Q: The target is a DUF5659 domain-containing protein from Clostridium pasteurianum BC1: MDYVVTSERLKLYLFTLGFTYRQVPDRSGRQKYIWLFSKTDMLFDALTFFSQNKQRMIKIKKLQQNKHST
The starting binder is a nanobody, numbered sequentially along its chain: QVQLQESGGGTVQPGGSLKLSCSAAPESARLLKTAGWFRQAPGQEREFVAGILLKSGSTYYADSVKGRFTISRDNAMNAVYLQMNSVKAEDTAVYYCAADLFKHDSFSENYFAYWGQGTQVTVSS

Backbone model:
Amino acid sequence: MDYVVTSERLKLYLFTLGFTYRQVPDRSGRQKYIWLFSKTDMLFDALTFFSQNKQRMIKIKKLQQNKHST
Amino acid sequence: QVQLQESGGGTVQPGGSLKLSCSAAPESARLLKTAGWFRQAPGQEREFVAGILLKSGSTYYADSVKGRFTISRDNAMNAVYLQMNSVKAEDTAVYYCAADLFKHDSFSENYFAYWGQGTQVTVSS
Repeated sequence: MDYVVTSERLKLYLFTLGFTYRQVPDRSGRQKYIWLFSKTDMLFDALTFFSQNKQRMIKIKKLQQNKHST
Repeated sequence: QVQLQESGGGTVQPGGSLKLSCSAAPESARLLKTAGWFRQAPGQEREFVAGILLKSGSTYYADSVKGRFTISRDNAMNAVYLQMNSVKAEDTAVYYCAADLFKHDSFSENYFAYWGQGTQVTVSS
């Protein structure tokens, strides 16, 4: 069973980590392509880490802005 | 990993109502952008029931449940609900909560990374 990735940046991140994909046309028409990855625990761990790290970077950026403004 | 917990399943009479709940731990819930409910009856494929974009509150429904079921969210409680009204025998199924880390309004099961274990809803007289 496949998991759909709609972000090219996320697809490249997963590919860099060693995951493989199939590129297929987006039948919904919202975009030209979507990327299909096999559903695995490793894939979902990578997705979770990606999202957690993004949240951490947003928090760090906010703290740095607050520090400079005082 | 994101872990989802469903609750609220059970037996209900035709024409009755039931409310399903789905929750995640606060740290997991902050990562989620899309949630939905799917269902699977014995011998059938899993089908979409209702979906919600957690930031905007935009909702989506399968034609078979429009006007009878309502999906909602409580971001403070990190929960998503399915209010099932005017239930019919054909609503009998295992209901699954599903969620994803990304915003999208396509609701096939391939768009959802995380799934609950399922909760049985049985409509019987």
How does it sit?

A: Every structure and binding effect here is a prediction from modelled interfaces, not a measurement. The binder's CDR3 loop makes most of the contact, running along the target's Asp2–Val4 strand, covering helical residues Leu10, Phe44, Leu47, Phe50 and Ser51, and reaching a loop at target Arg30. CDR1 rests near target Gln55.

Q: The first step makes the binder substitutions Arg30→Ser in CDR1, Leu53→Arg in CDR2 and Ser106→Leu in CDR3. Binder Arg30 grazes target Gln55, Leu53 has no lasting contact, and Ser106 hydrogen-bonds to target Arg30. Can this variant out-bind the start?

A: No, it is predicted to tie, so the start remains the running best. Ser30 makes a backbone hydrogen bond to target Gln55, while Leu106 trades its hydrogen bond for packing. Gain and loss may cancel.

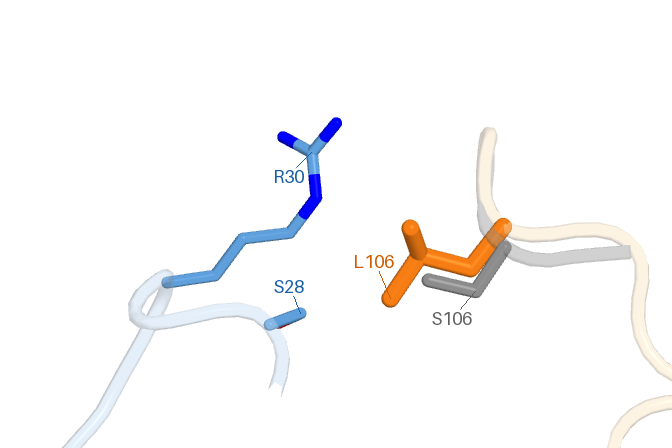
Ser106→Leu near target Ser28 and Arg30, with the old side chain gray, the new one orange and target residues blue. These views use one predicted model apiece and draw its polar contacts as dashes; the text follows the consensus of the predictions, so the two can differ.

Q: In CDR3, Glu109 brushes target Met1 and Lys39, and Asn110 hydrogen-bonds to the backbone of target Asp2 and Val4. Do Glu109→Phe and Asn110→Val disrupt association?

A: Yes, predicted association is severely disrupted, and no reliable pose emerges. Valine's side chain cannot hydrogen-bond, and this strand edge may need polar partners, but either substitution could be responsible.

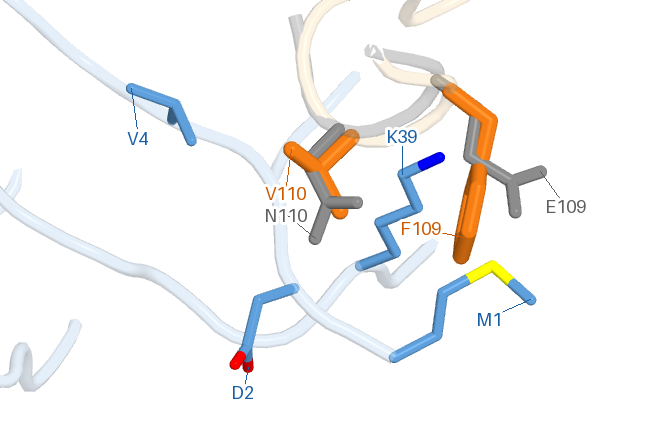
Asn110→Val and Glu109→Phe near target Met1, Asp2, Val4 and Lys39.

Q: Next come Ser28→Thr, Arg30→Ser and Ala113→Leu. CDR1's Ser28 lacks steady contact, binder Arg30 grazes target Gln55, and CDR3's Ala113 lies against target Tyr3 and Phe44. Is this an improvement?

A: Yes, a predicted improvement, and all three carry forward. Leu113 additionally reaches target Leu47, Ser30's backbone bonds to target Gln55, and binder Gln1 gains a hydrogen bond to target Asp41. Leucine plausibly fills hydrophobic space that alanine leaves empty, though its effect is not isolated.

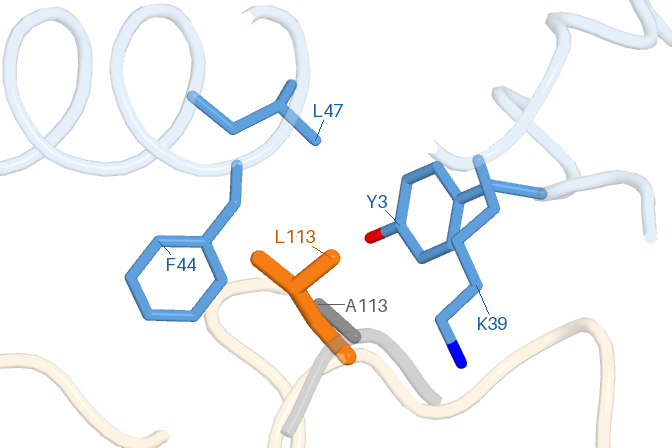
Ala113→Leu near target Tyr3, Lys39, Phe44 and Leu47.

Q: Ser30 now bonds to target Gln55. In CDR3, Leu101 contacts target Leu47 and Ser51, and Tyr111 covers target Val4. Do Ser30→Thr, Leu101→Val and Tyr111→Arg strengthen binding?

A: No, predicted binding gets far weaker, with no dependable pose. Valine may be too short to reach the helix, and charged arginine may suit target Val4 poorly.

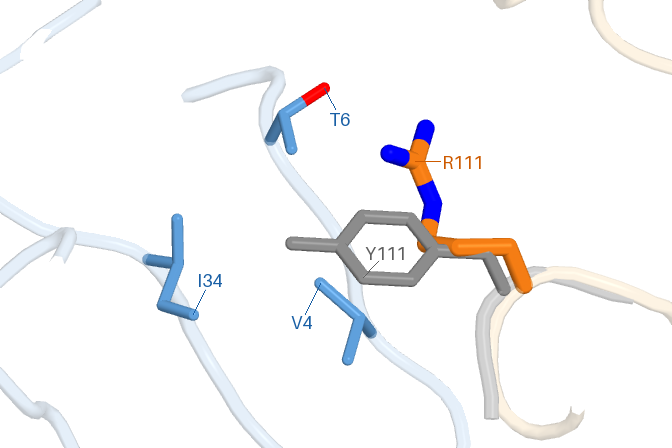
Tyr111→Arg near target Val4, Thr6 and Ile34.

Q: CDR3's Phe102 nestles against target Leu10, Leu47 and Phe50, Asp105 forms a salt bridge with target Arg30, and Tyr111 covers target Val4. Do Phe102→Tyr, Asp105→Ile and Tyr111→Met reduce affinity?

A: Yes, they sharply reduce predicted affinity. Tyr102 retains only target Leu10, perhaps because its hydroxyl fits the nonpolar patch badly. Ile105 touches target Arg30 without pairing charges. Met111 still meets target Val4, but Asn110 loses its bond to target Asp2.

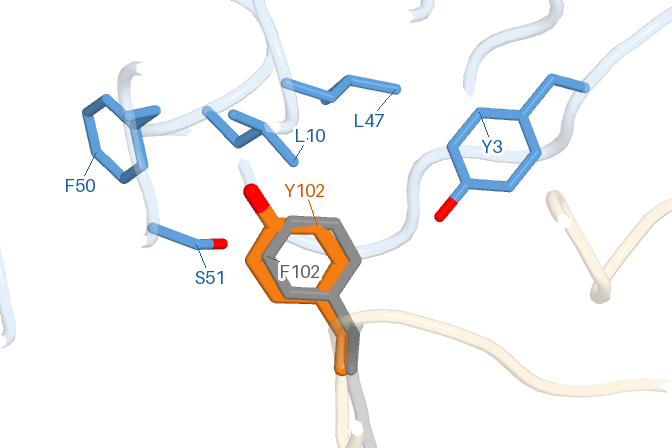
Phe102→Tyr near target Tyr3, Leu10, Leu47, Phe50 and Ser51.

Q: CDR3's Asp100 hydrogen-bonds to target Tyr3, Phe102 occupies the hydrophobic patch, and Tyr111 covers target Val4. Tell me if Asp100→Glu, Phe102→Tyr and Tyr111→Phe compromise binding.

A: Yes, predicted binding is badly compromised, and the pose is uncertain. Each substitution adds or removes just a methylene or hydroxyl, suggesting that at least one position needs a precise fit.

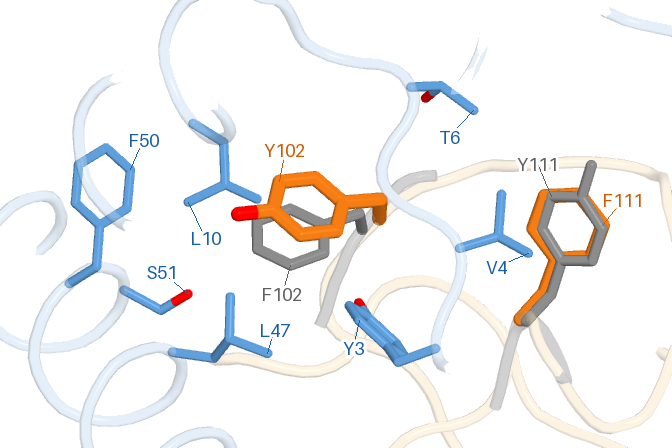
Phe102→Tyr and Tyr111→Phe near target Tyr3, Val4, Leu10 and Phe50.

Q: CDR1's Leu31 leans on target Ser51 and Gln52, and Asp100 bonds to target Tyr3. CDR3's Tyr114 touches target Phe44 and hydrogen-bonds to target Thr48. Can Leu31→Gly, Asp100→Glu and Tyr114→Phe out-bind the running best?

A: No, the variant is predicted to fall far short, without a trustworthy pose. Glycine gives up side-chain packing and phenylalanine lacks the bonding hydroxyl, so several losses may add up.

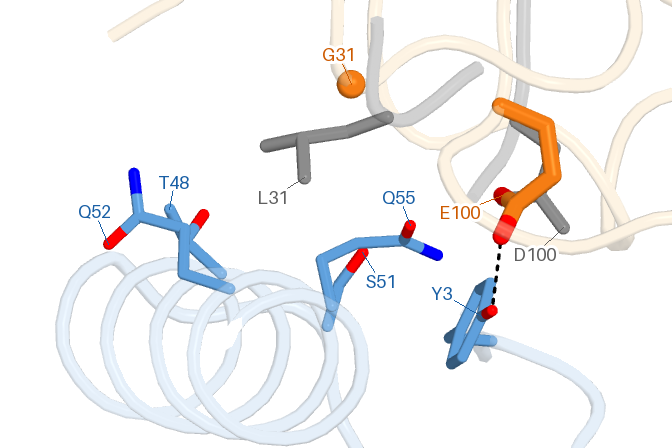
Leu31→Gly and Asp100→Glu near target Tyr3, Ser51, Gln52 and Gln55.

Q: Leu101 contacts target Leu47 and Ser51, Asp105 pairs with target Arg30, and Leu113 meets target Tyr3, Phe44 and Leu47. Do Leu101→His, Asp105→Arg and Leu113→Ile disrupt association?

A: Yes, modelled association is weakened. His101 adds hydrogen bonds to target Thr48 and Ser51, and Ile113 keeps leucine's partners. However, Arg105 puts a positive charge beside target Arg30, and that repulsion may outweigh the gains.

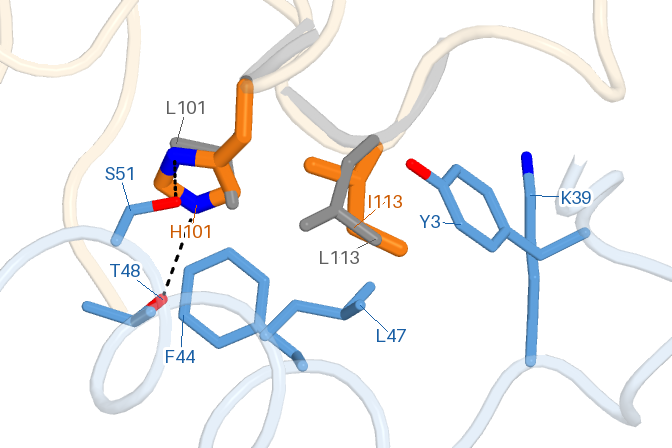
Leu113→Ile and Leu101→His near target Phe44, Leu47, Thr48 and Ser51.

Q: CDR1's Lys33 makes no regular contact, while Tyr111 covers target Val4. Are Lys33→His and Tyr111→Leu an improvement over the running best?

A: No, they are a large predicted step backward. His33 stays off the target, and Leu111 still touches target Val4, but Asn110 loses its bond to target Asp2. Tyrosine may help position this stretch of loop, although an indirect effect of His33 remains possible.

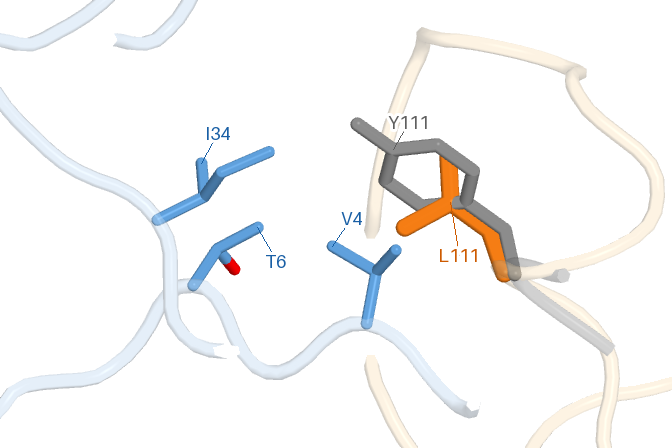
Tyr111→Leu near target Val4, Thr6 and Ile34.

Q: Asn110 bonds to the backbone of target Asp2 and Val4, and Leu113 meets target Tyr3, Phe44 and Leu47. Do Asn110→Thr and Leu113→Ile strengthen binding?

A: No, computed binding gets weaker. Thr110 keeps the bond to target Val4 but merely touches Asp2, while Ile113 adds target Lys39. Both new side chains branch close to the backbone, which may fit less well.

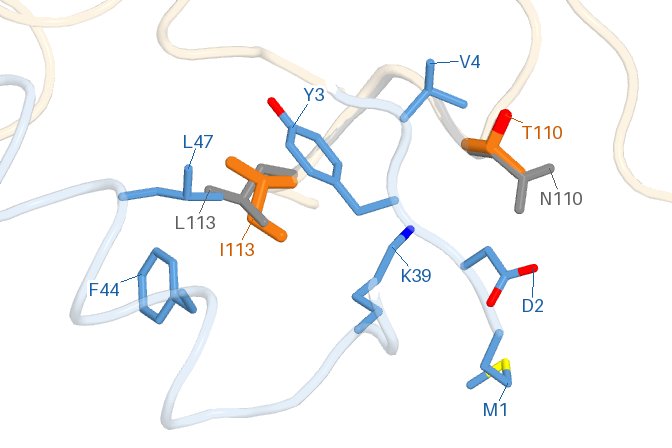
Leu113→Ile and Asn110→Thr near target Asp2, Val4, Lys39 and Phe44.

Q: Phe102 contacts target Leu10, Leu47 and Phe50, Asp105 pairs with target Arg30, and Tyr111 covers target Val4. Do Phe102→Leu, Asp105→His and Tyr111→Gln reduce affinity?

A: Yes, predicted affinity drops steeply, and no pose is convincing. Aromatic surface and a complementary charge disappear together, so the blame cannot be divided.

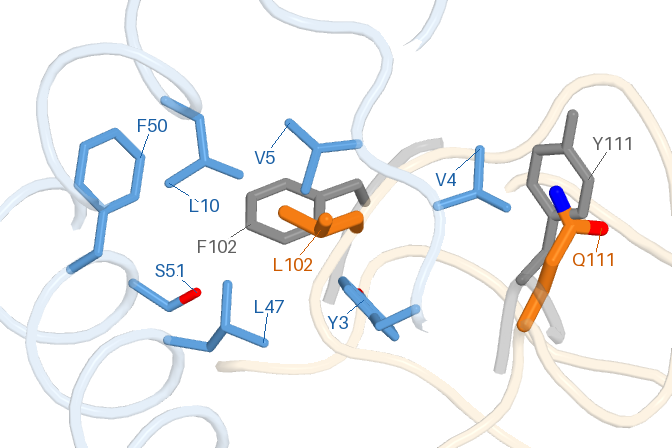
Phe102→Leu and Tyr111→Gln near target Val4, Leu10, Leu47 and Phe50.

Q: CDR3's Phe112 makes a backbone hydrogen bond to target Lys39, while Phe102 and Leu113 flank target Leu47. Tell me if Phe102→Gly, Phe112→Tyr and Leu113→Ile compromise binding.

A: Yes, modelled binding is compromised. Gly102 loses steady contact, Tyr112 only skims target Tyr3 and Lys39, and Ile113 loses target Phe44. Hydrogen bonds from binder Gln1 and Asn110 also vanish. Reduced hydrophobic packing is a likely cause, though the contacts do not explain why this fares less badly than the Tyr102 variants.

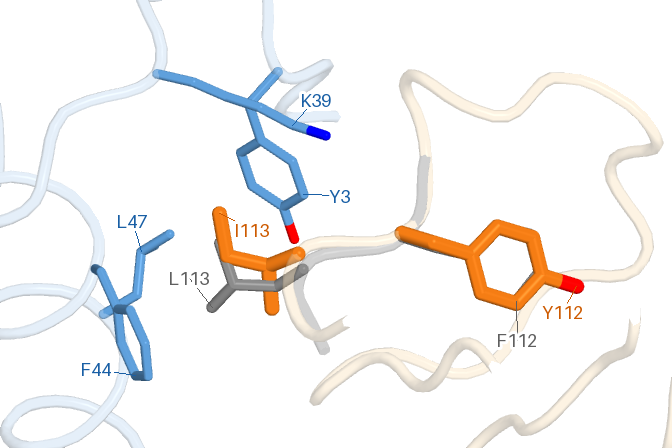
Leu113→Ile and Phe112→Tyr near target Tyr3, Lys39, Phe44 and Leu47.

Q: Phe102 sits in the hydrophobic patch, Asp105 pairs with target Arg30, and Tyr114 bonds to target Thr48. Can Phe102→Leu, Asp105→Tyr and Tyr114→His out-bind the running best?

A: No, they fall well short in the prediction, leaving no credible pose. Losing the salt bridge may again contribute, alongside smaller side chains facing the helix.

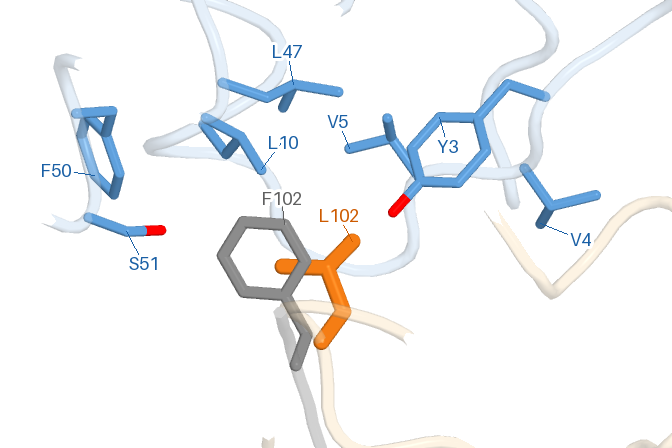
Phe102→Leu near target Tyr3, Leu10, Leu47 and Phe50.

Q: Leu31 leans on target Ser51 and Gln52, and Phe102 on target Leu10, Leu47 and Phe50. Do Leu31→Arg and Phe102→Trp disrupt association?

A: No, predicted association is promoted, and this becomes the running best. Arg31 extends to target Gln55, and Trp102 keeps phenylalanine's partners. Ser106 gains a hydrogen bond to target Arg30, while Asn110 loses its bond to target Asp2. Arginine may suit the polar stretch of helix, and the broader ring may cover the nonpolar patch better; either could drive the gain.

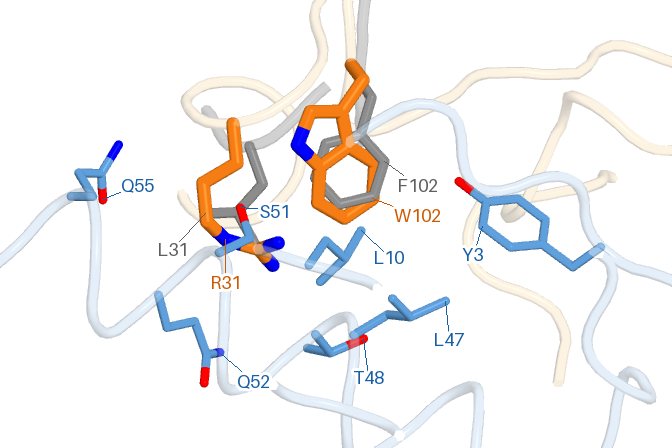
Phe102→Trp and Leu31→Arg near target Leu10, Leu47, Ser51 and Gln55.

Q: CDR2's Thr59 and CDR3's Phe107 have no steady contacts, and Asn110 lies on target Val4, bonded backbone to backbone. Are Thr59→Pro, Phe107→Arg and Asn110→Ser an improvement?

A: Yes, a computed improvement, and all three are kept. Ser110 holds target Val4 and restores the bond to Asp2's backbone, though Ser106 releases target Arg30. A small polar side chain plausibly suits this strand edge. Pro59 and Arg107 stay off the target but could act indirectly.

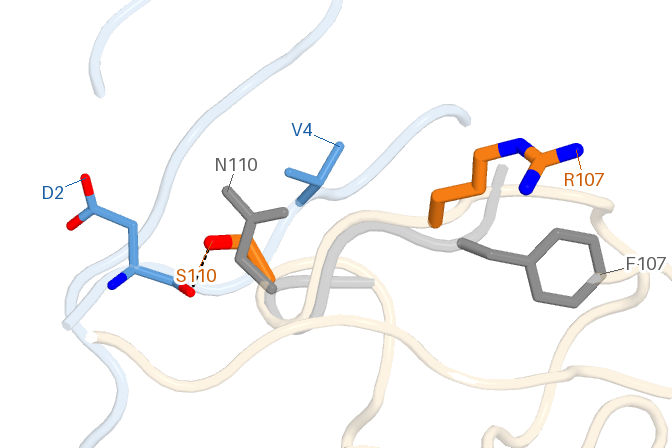
Asn110→Ser and Phe107→Arg near target Asp2 and Val4.

Q: Asp100 bonds to target Tyr3, and Asp105 pairs with target Arg30. Do Asp100→Glu and Asp105→Ser strengthen binding?

A: No, predicted binding becomes much weaker, with no reliable pose. Glutamate may overshoot target Tyr3, and serine cannot form a salt bridge. Every variant replacing either aspartate fares worse, though always with other substitutions present.

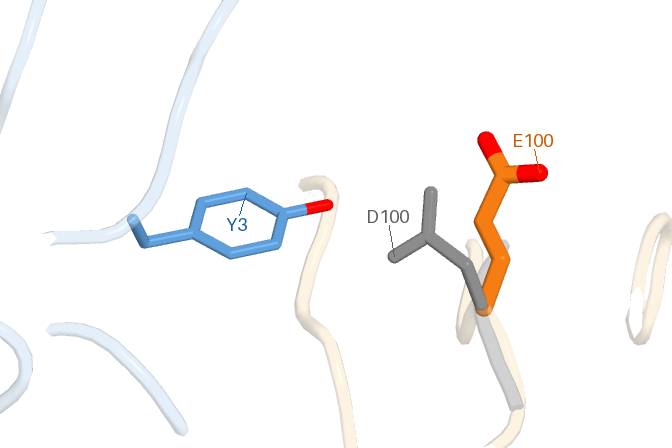
Asp100→Glu near target Tyr3, with the variant laid onto the earlier design's pose.

Q: Which design is best overall?

A: The one combining Ser28→Thr, Arg30→Ser, Leu31→Arg, Thr59→Pro, Phe102→Trp, Phe107→Arg, Asn110→Ser and Ala113→Leu: QVQLQESGGGTVQPGGSLKLSCSAAPETASRLKTAGWFRQAPGQEREFVAGILLKSGSPYYADSVKGRFTISRDNAMNAVYLQMNSVKAEDTAVYYCAADLWKHDSRSESYFLYWGQGTQVTVSS
It is predicted to bind far better than the start, with moderate confidence in its interface.

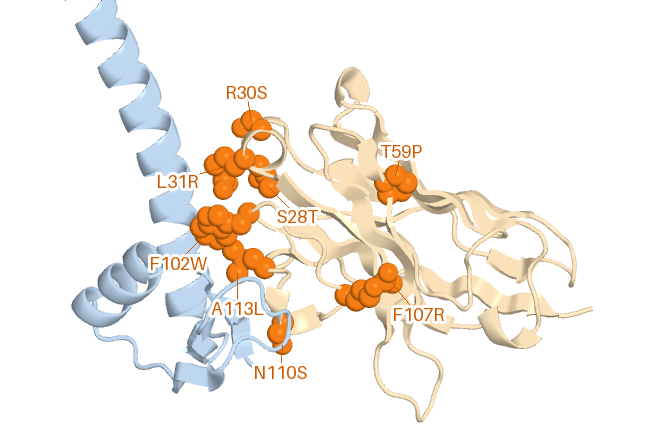
The final complex, with the target pale blue, the binder pale orange and side chains that differ from the start as orange spheres.

Q: What does this target want from a binder?

A: The predictions favor CDR3 covering target Tyr3, Leu10, Phe44, Leu47 and Phe50 with hydrophobic side chains: tryptophan at binder position 102 and leucine at 113. Around these, they favor Asp100 for target Tyr3, Asp105 for target Arg30, a small polar residue at 110 along the strand, Tyr111 over target Val4 and Tyr114 reaching target Thr48. In CDR1, Ser30 and Arg31 suit the polar stretch from target Ser51 to Gln55.

They disfavor removing or reversing the charge at binder position 105, lengthening Asp100, replacing Tyr111, shrinking 102 or putting tyrosine there, and placing side chains branched near the backbone at 110 or 113. Because substitutions always come in groups, each preference is an inference.